# Editing a minibinder against a bacterial VOC domain-containing protein

The target is a VOC domain-containing protein from bacteria.

Target sequence: MKTLELSTCFITERVDACREFYQRHFLAEALFDCGWYLNLRFPHSTLSLQFMHPQEGMPSFSGEGIMLNFKVDDVDAEHARLTQEGLEVFMPLEDHPWGDRGFSIIDPIGISLYLYSEREPHEEFKPYFKA

Starting binder sequence: MEIFTVRVDKEGDRATVTVTGSVNSPVAKEVLDMLSKAFAGELKDPGAQRAFNMLKIGNAFKSDYQGARVRIRRLADNEAEVEVNE

Modelled complex:
């Protein structure tokens, strides 16, 4: 199998809130938007995220057990910008011994978003990195 | 408030779109265009077409779209009722 792309679709009644949040704070661009279905692309990439409104009898996403990891160029700059835009940080901005520096925020439907930049791992973690 | 129905009847390679009701606002016109394509299987986004095809007769999608509340209820395999409230 040759997987060319991967995206996720979250079923939610709050497609409009997700539209505003990701377009404003992540500068996402709508590839397709008909109100009840939204396909967003992140800048400078082919990475996408999708939201759709449930029909009756369809369960909505509950917000638990999901984390989306956003590797960014300058996590300190993004932390400063997003907090200035009024977002509440959930996990504080820190260096981690496995080789990243990151923080988290929560999106409108409860998705944990971890933003990070690469750092040099501590020597004790280097043997765990594979090719 | 705008309320309309759209029905798409296919005959060979051609489709006839029948609209009953009010379609005056830019939002209502965009919804009509989207539904005309959706019933013809012609939405450019495969995920959107799949989501639309899963909408059961009698069920509705609801959204806030471009400053309007939009409700789309499927009436038949080729027909929907739309409510646009700005």
């Amino acid at each position: 199998m040759k997987t060319l792309e991967l995206s996720t679709c979250f079923i939610t009644e709050r497609v409009d809130a997700c539209r505003e949040f990701y377009q404003r704070h992540f500068l996402a661009e709508a590839l397709f938007d008909c109100g009840w279905y939204l396909n967003l692309r992140f800048p400078h990439s082919t990475l996408s995220l999708q939201f759709m409104h449930p029909q009756e009898g369809m369960p909505s996403f509950s917000g638990e057990g999901i984390m989306l990891n956003f590797k960014v160029d300058d996590v300190d700059a993004e932390h400063a910008r997003l907090t200035q835009e009024g977002l509440e940080v959930f996990m504080p901005l820190e260096d981690h011994p496995w080789g990243d520096r990151g923080f988290s925020i929560i999106d409108p439907i409860g998705i944990s978003l971890y933003l990070y930049s690469e750092r040099e791992p501590h020597e004790e973690f280097k043997p765990y990195f594979k090719a | 408030m705008e309320i309309f129905t759209v029905r798409v009847d296919k005959e060979g390679d051609r489709a006839t779109v029948t609209v009953t009701g009010s379609v005056n606002s830019p939002v209502a016109k965009e919804v009509l265009d989207m539904l005309s394509k959706a019933f013809a299987g012609e939405l450019k986004d495969p995920g959107a077409q799949r989501a639309f095809n899963m909408l059961k007769i009698g069920n509705a999608f609801k959204s806030d779209y471009q400053g309007a509340r939009v409700r789309i209820r499927r009436l038949a395999d080729n027909e929907a009722e739309v409510e646009v409230n700005e």

All structures and outcomes here are computed predictions, and none is confirmed by experiment.

## The binder's third strand

The first round compares N59Y with the starting design, and the computed outcome is negative for binding. Binder N59, in the third strand, hydrogen-bonds to target Q55 and rests against target E56. Tyrosine keeps the E56 contact but loses the hydrogen bond, and a new contact between binder F61 and target Q55 apparently does not make up for it. The starting sequence remains the working design.

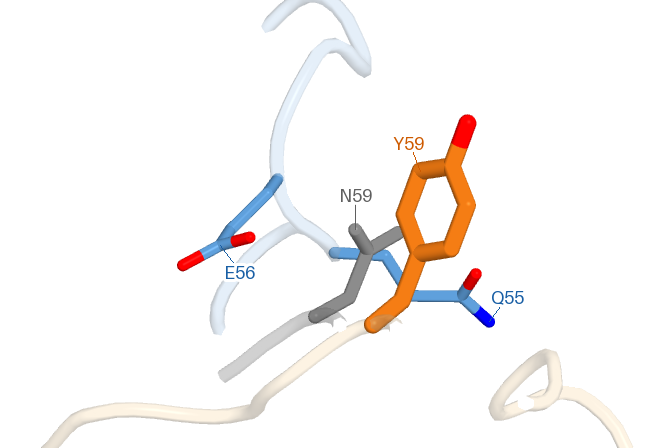
N59Y beside target Q55 and E56, with the old side chain in gray, the new one in orange and target residues in blue. Throughout, dashed lines are the polar contacts of just the one model drawn; the discussion ignores those that don't recur across predictions.

D64A in the binder is expected to lower affinity for the target. Binder D64 lies against target D16, so removing one of two neighboring negative charges might seem helpful. Alanine, however, hardly reaches the target, and the hydrogen bond from this position's backbone to target R19 disappears. Those contacts seem to be worth more than the repulsion costs, and D64 stays.

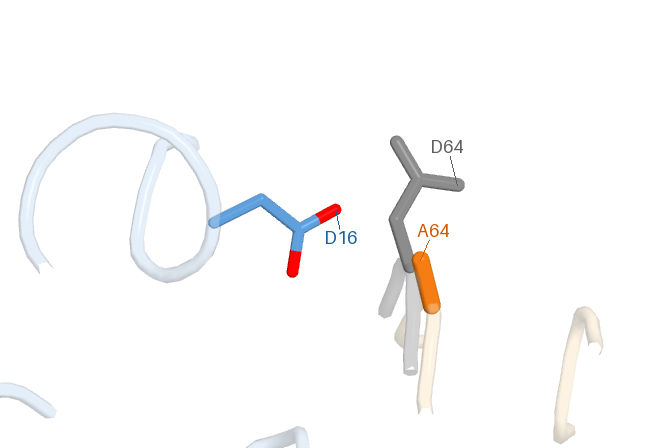
D64A shown with target D16.

In the N59E variant, the predicted bond with the target is far weaker than in the working design. No reliable bound arrangement emerges, so the new contacts are unknown. Glutamate plausibly disturbs the hydrogen bond to target Q55 while bringing a negative charge close to target E56. The edit is dropped.

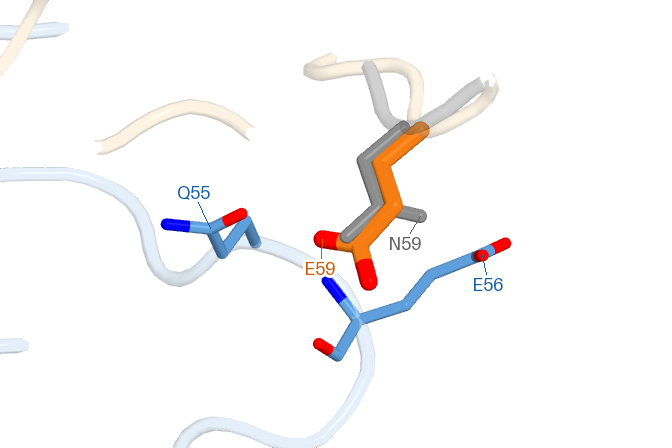
N59E laid onto the earlier design's pose, near target Q55 and E56.

## The binder's second helix

Computed against the working design, A48F is strongly negative for binding. Binder A48, in the second helix, nestles against the rings of target F32 and Y37. Another aromatic ring could suit such neighbors if there were room, but the variant cannot be placed on the target with confidence. The space probably fits little more than a methyl group, and alanine stays.

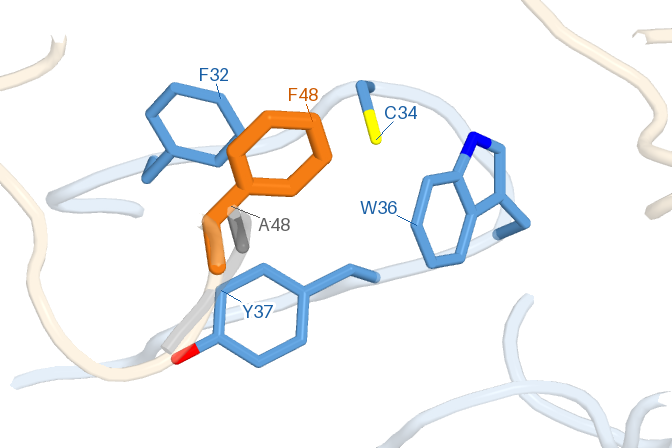
A48F among target F32, C34, W36 and Y37.

M54S in the binder is expected to raise affinity for the target greatly. At this end of the second helix, both methionine and serine hydrogen-bond to target Q55 through their backbone. The differences lie elsewhere: binder F61 gains contacts with target P54 and Q55, while binder M34 and L43 lose touch with target C34 and F32, respectively. The smaller side chain may let the binder settle closer to the target loop carrying Q55. M54S joins the working design.

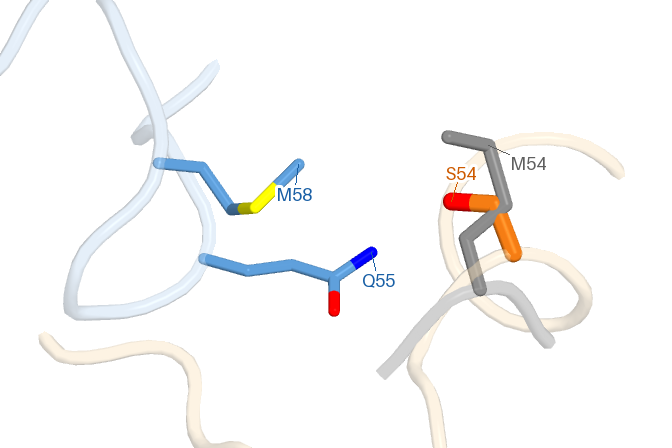
M54S shown with target Q55 and M58.

With A48R, the modelled bond with the target is much weaker than in the new working design. A long, charged side chain replaces the methyl group tucked against target F32 and Y37, and no dependable complex is predicted. As with phenylalanine, crowding is a likely cause, and the edit is set aside.

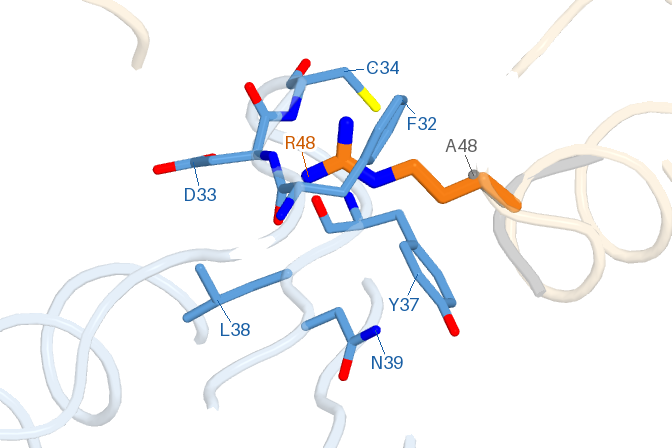
A48R laid onto the earlier design's pose, with target F32, D33, C34, Y37, L38 and N39.

The next round sets F52V against the working design, with a computed outcome that is sharply negative for binding. Valine still touches target W36, as the phenylalanine in this helix does, but the surroundings shift. Binder M34 leaves target W36, binder A51 leaves target M52, and binder R73 loses a salt bridge to target E56. New contacts, including binder I72 with target W36, do not appear to replace the support of the large ring. F52 is retained.

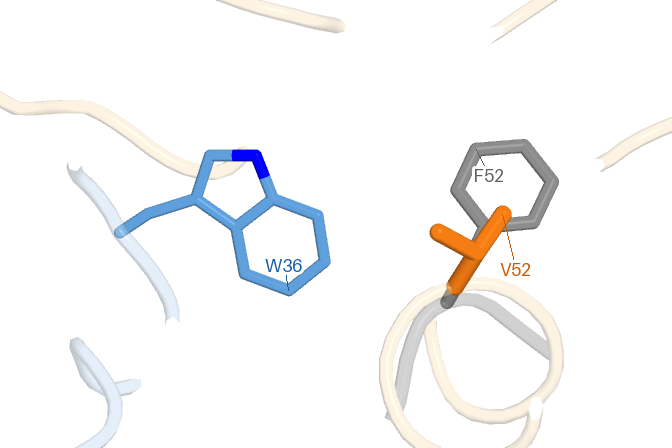
F52V next to target W36.

## The strand along the target's loops

Y65F in the binder is expected to reduce affinity for the target. Both rings lie against target C34 and G35, and binder M34 regains its contact with target C34, so the contacts do not explain the loss. The edit removes only a hydroxyl group, which suggests that this polar tip is useful here. Tyrosine stays.

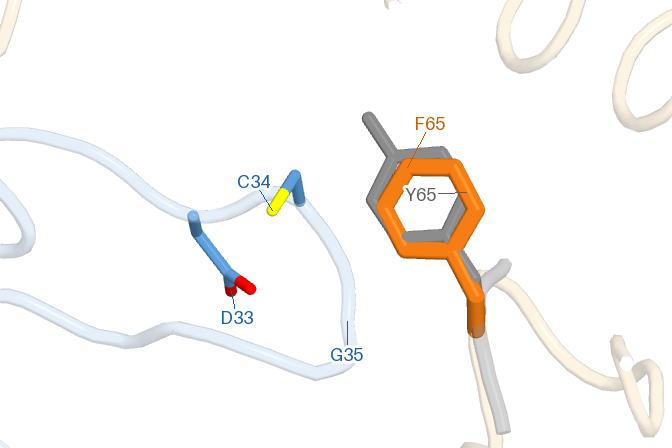
Y65F alongside target D33, C34 and G35.

In the S63A variant, predicted binding is weaker than in the working design. Alanine sits against target G35 and W36 just as serine does, and the binder even gains a few contacts elsewhere. Again a hydroxyl group is removed, and again the contacts offer no clear reason for the result. The edit is not kept.

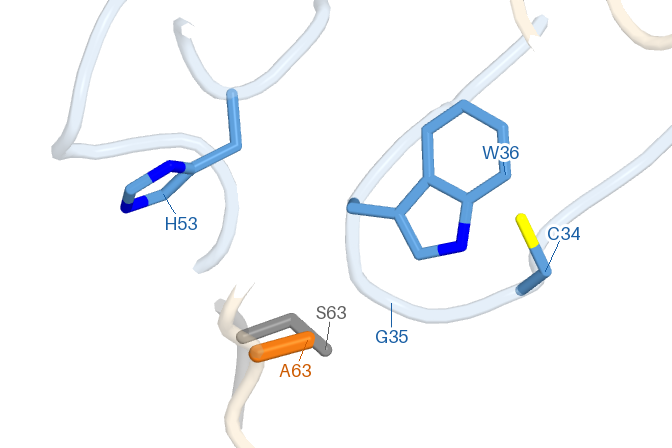
S63A with target C34, G35, W36 and H53.

Compared with the working design, N59P is computed to be negative for binding. Proline touches target Q55 and bonds to it through the backbone, but the asparagine's side-chain hydrogen bond is gone. So are the backbone bond from binder S54 to target Q55 and the contact of binder F61 with target M52. Proline's rigid ring may distort the strand, adding to the cost of losing the amide. N59 remains.

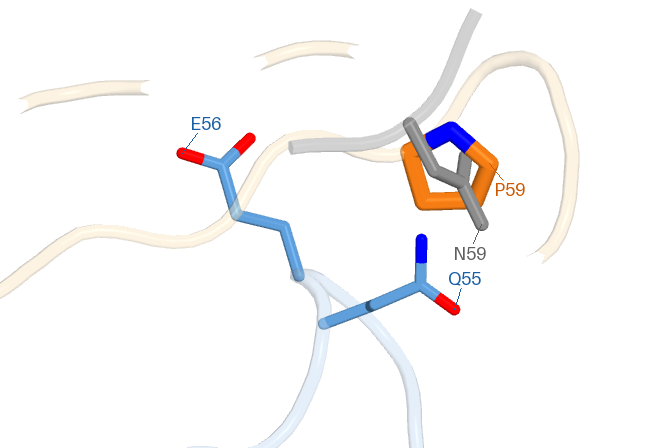
N59P beside target Q55 and E56.

S63Q in the binder is expected to lower affinity for the target. Glutamine keeps the contacts with target G35 and W36, reaches target H53 and adds a hydrogen bond to the backbone of W36. Meanwhile, binder R73 loses its salt bridge to target E56. Extra local contacts may thus come at the expense of the fit elsewhere, and serine is kept.

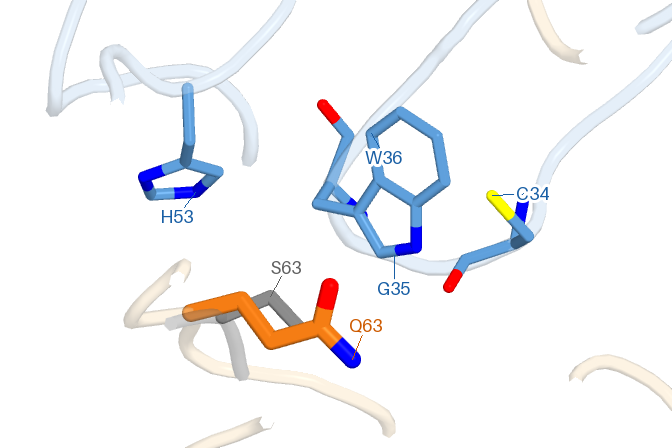
S63Q with target C34, G35, W36 and H53.

## Around target F32 and N39

In the A48I variant, the predicted bond with the target is far weaker than in the working design. Isoleucine is hydrophobic, like the rings of target F32 and Y37 that alanine touches, yet the variant finds no trustworthy placement. Aromatic, charged and branched replacements all fare badly, which points to size as the shared problem. A48 stays.

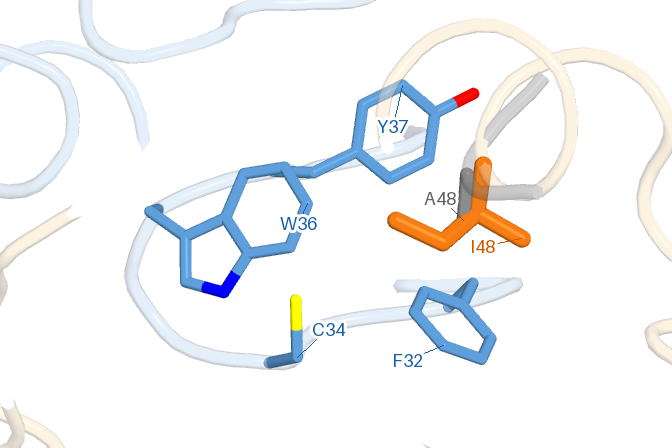
A48I among target F32, C34, W36 and Y37.

The computed effect of D45S, relative to the working design, is strongly negative for binding. Binder D45, in the loop before the second helix, leans on target F32 and hydrogen-bonds to target N39. Serine is shorter and uncharged and may be unable to do both jobs, although its complex is too uncertain to show this. The edit is discarded.

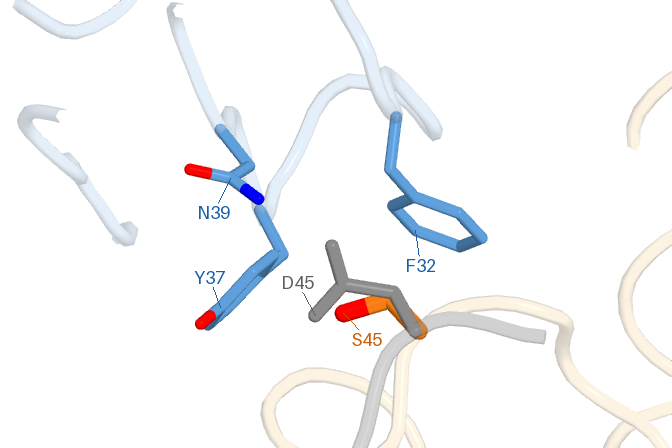
D45S near target F32, Y37 and N39.

## Facing target Q55 and E56

A60N in the binder is expected to raise affinity for the target. Alanine at this third-strand position only grazes target P54, Q55 and E56. Asparagine hydrogen-bonds to E56 through both its backbone and its side chain, and binder Y65 gains a bond to the backbone of target D33. Binder F61 loses its contact with target Q55, and binder R73 its salt bridge to target E56, but the new bonds seem to outweigh these losses. A60N joins M54S in the working design.

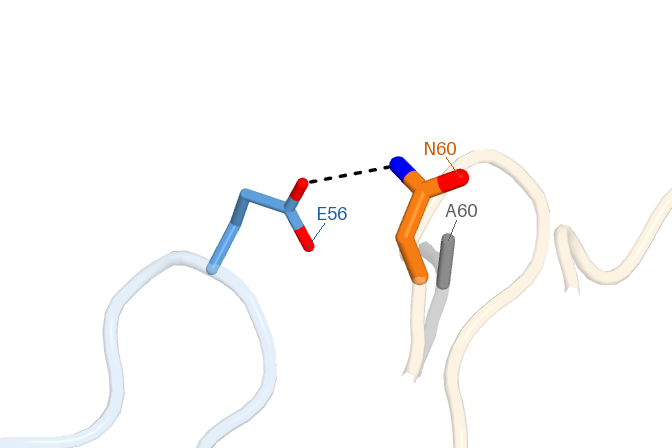
A60N next to target E56.

With N59R, the modelled bond with the target is much weaker than in this updated working design. Arginine keeps a hydrogen bond to the backbone of target E56 but loses the one to target Q55. Its neighbors suffer too: binder N60 loses its backbone bond to E56, and binder F61 parts from target H53 and P54. All four replacements suggest that asparagine's short, neutral amide fits this spot particularly well, and it stays.

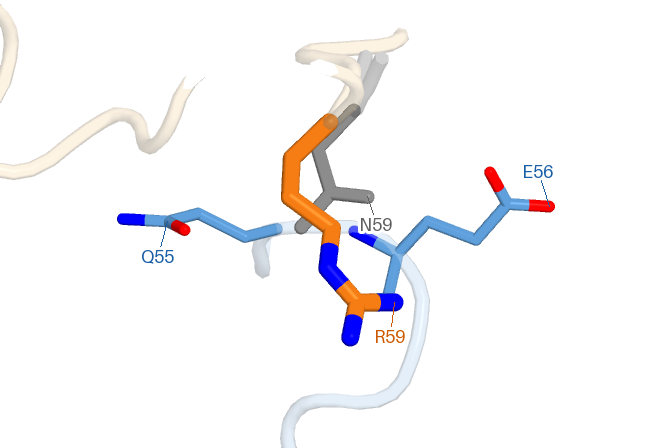
N59R beside target Q55 and E56.

## Facing target W36, Y37 and H53

Computed against the working design, G47E is heavily negative for binding. Binder G47, in the second helix, scarcely meets target Y37, so it could look like a free position. With glutamate, however, the binder has no convincing position on the target. There may be no room for a side chain, or the charge may be unwelcome. Glycine is retained.

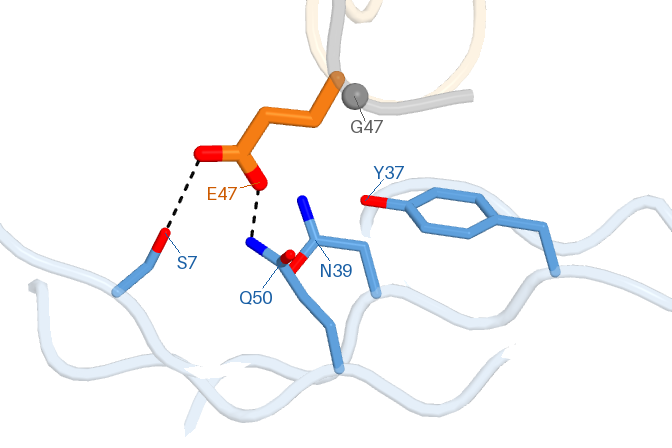
G47E with target S7, Y37, N39 and Q50.

K62Y in the binder is expected to lower affinity for the target steeply. Binder K62, in the third strand, lies along target H53 and bonds to it through the backbone. Tyrosine could in principle keep a backbone bond, but its bulky ring may not fit where flexible lysine does. The predicted complex is too uncertain to confirm this, and K62 stays.

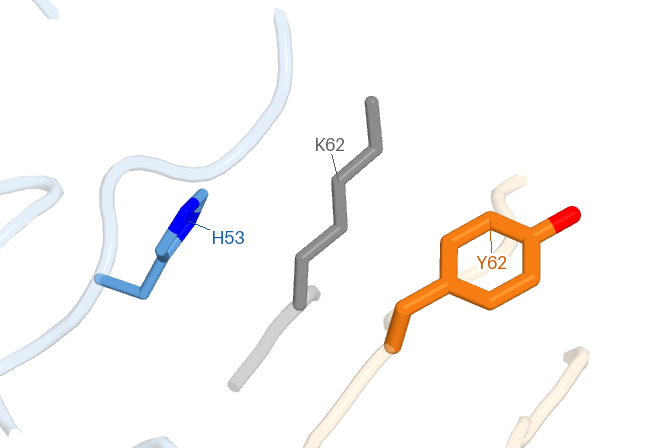
K62Y next to target H53.

In the F61M variant, predicted binding is far weaker than in the working design. Binder F61 touches target W36, M52, H53 and P54, bridging two separate stretches of the target chain. Methionine is also hydrophobic, but yields no reliable bound structure. Its flexible chain probably cannot stand in for a broad, flat ring, and the edit is dropped.

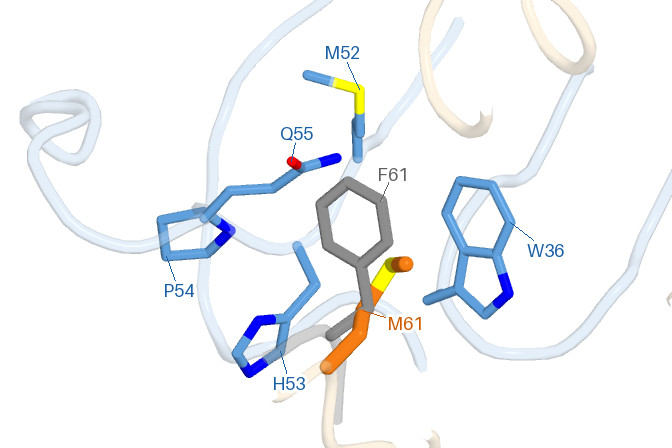
F61M among target W36, M52, H53, P54 and Q55.

Set against the working design, F61V gives a computed outcome that is strongly negative for binding. Of the ring's partners, valine reaches only target W36. Binder M34, A51 and N59 also lose contacts with target W36, M52 and E56, respectively. Together with the methionine result, this suggests that the ring's size and shape help seat the wider interface. F61 is kept.

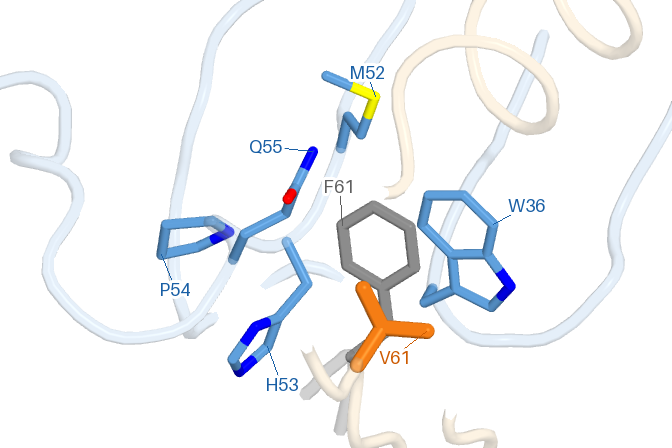
F61V among target W36, M52, H53, P54 and Q55.

## The whole interface

The best design overall carries M54S/A60N. It is predicted to bind far better than the starting design, and its interface is modelled with confidence.

Final binder sequence: MEIFTVRVDKEGDRATVTVTGSVNSPVAKEVLDMLSKAFAGELKDPGAQRAFNSLKIGNNFKSDYQGARVRIRRLADNEAEVEVNE

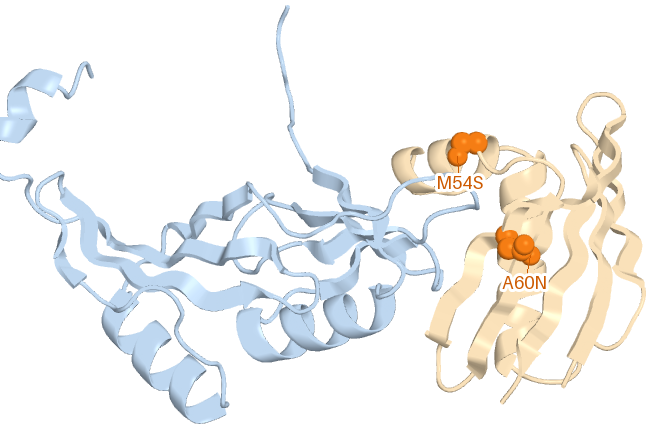
The final complex, with the target in pale blue, the binder in pale orange and the side chains that differ from the start as orange spheres.

The predictions favor a binder with aromatic rings at positions 52 and 61, both against target W36, with F61 also spanning target M52 to P54. Near target F32 and Y37 they favor very small residues, binder G47 and A48, with binder D45 close by to bond with target N39.

Along target Q55 and E56, they favor short, neutral polar side chains. Binder S54, N59 and N60 all make side-chain hydrogen bonds there in the final model. Farther along the strand, binder K62, S63, D64 and Y65 each outperform the replacements tried.

The predictions argue against adding bulk at binder positions 47, 48 and 62, replacing either phenylalanine with a nonaromatic residue, exchanging N59 or S63, and trimming the polar groups of D45, D64 or Y65. An added contact or a removed repulsion counts only together with what happens to the rest of the modelled interface.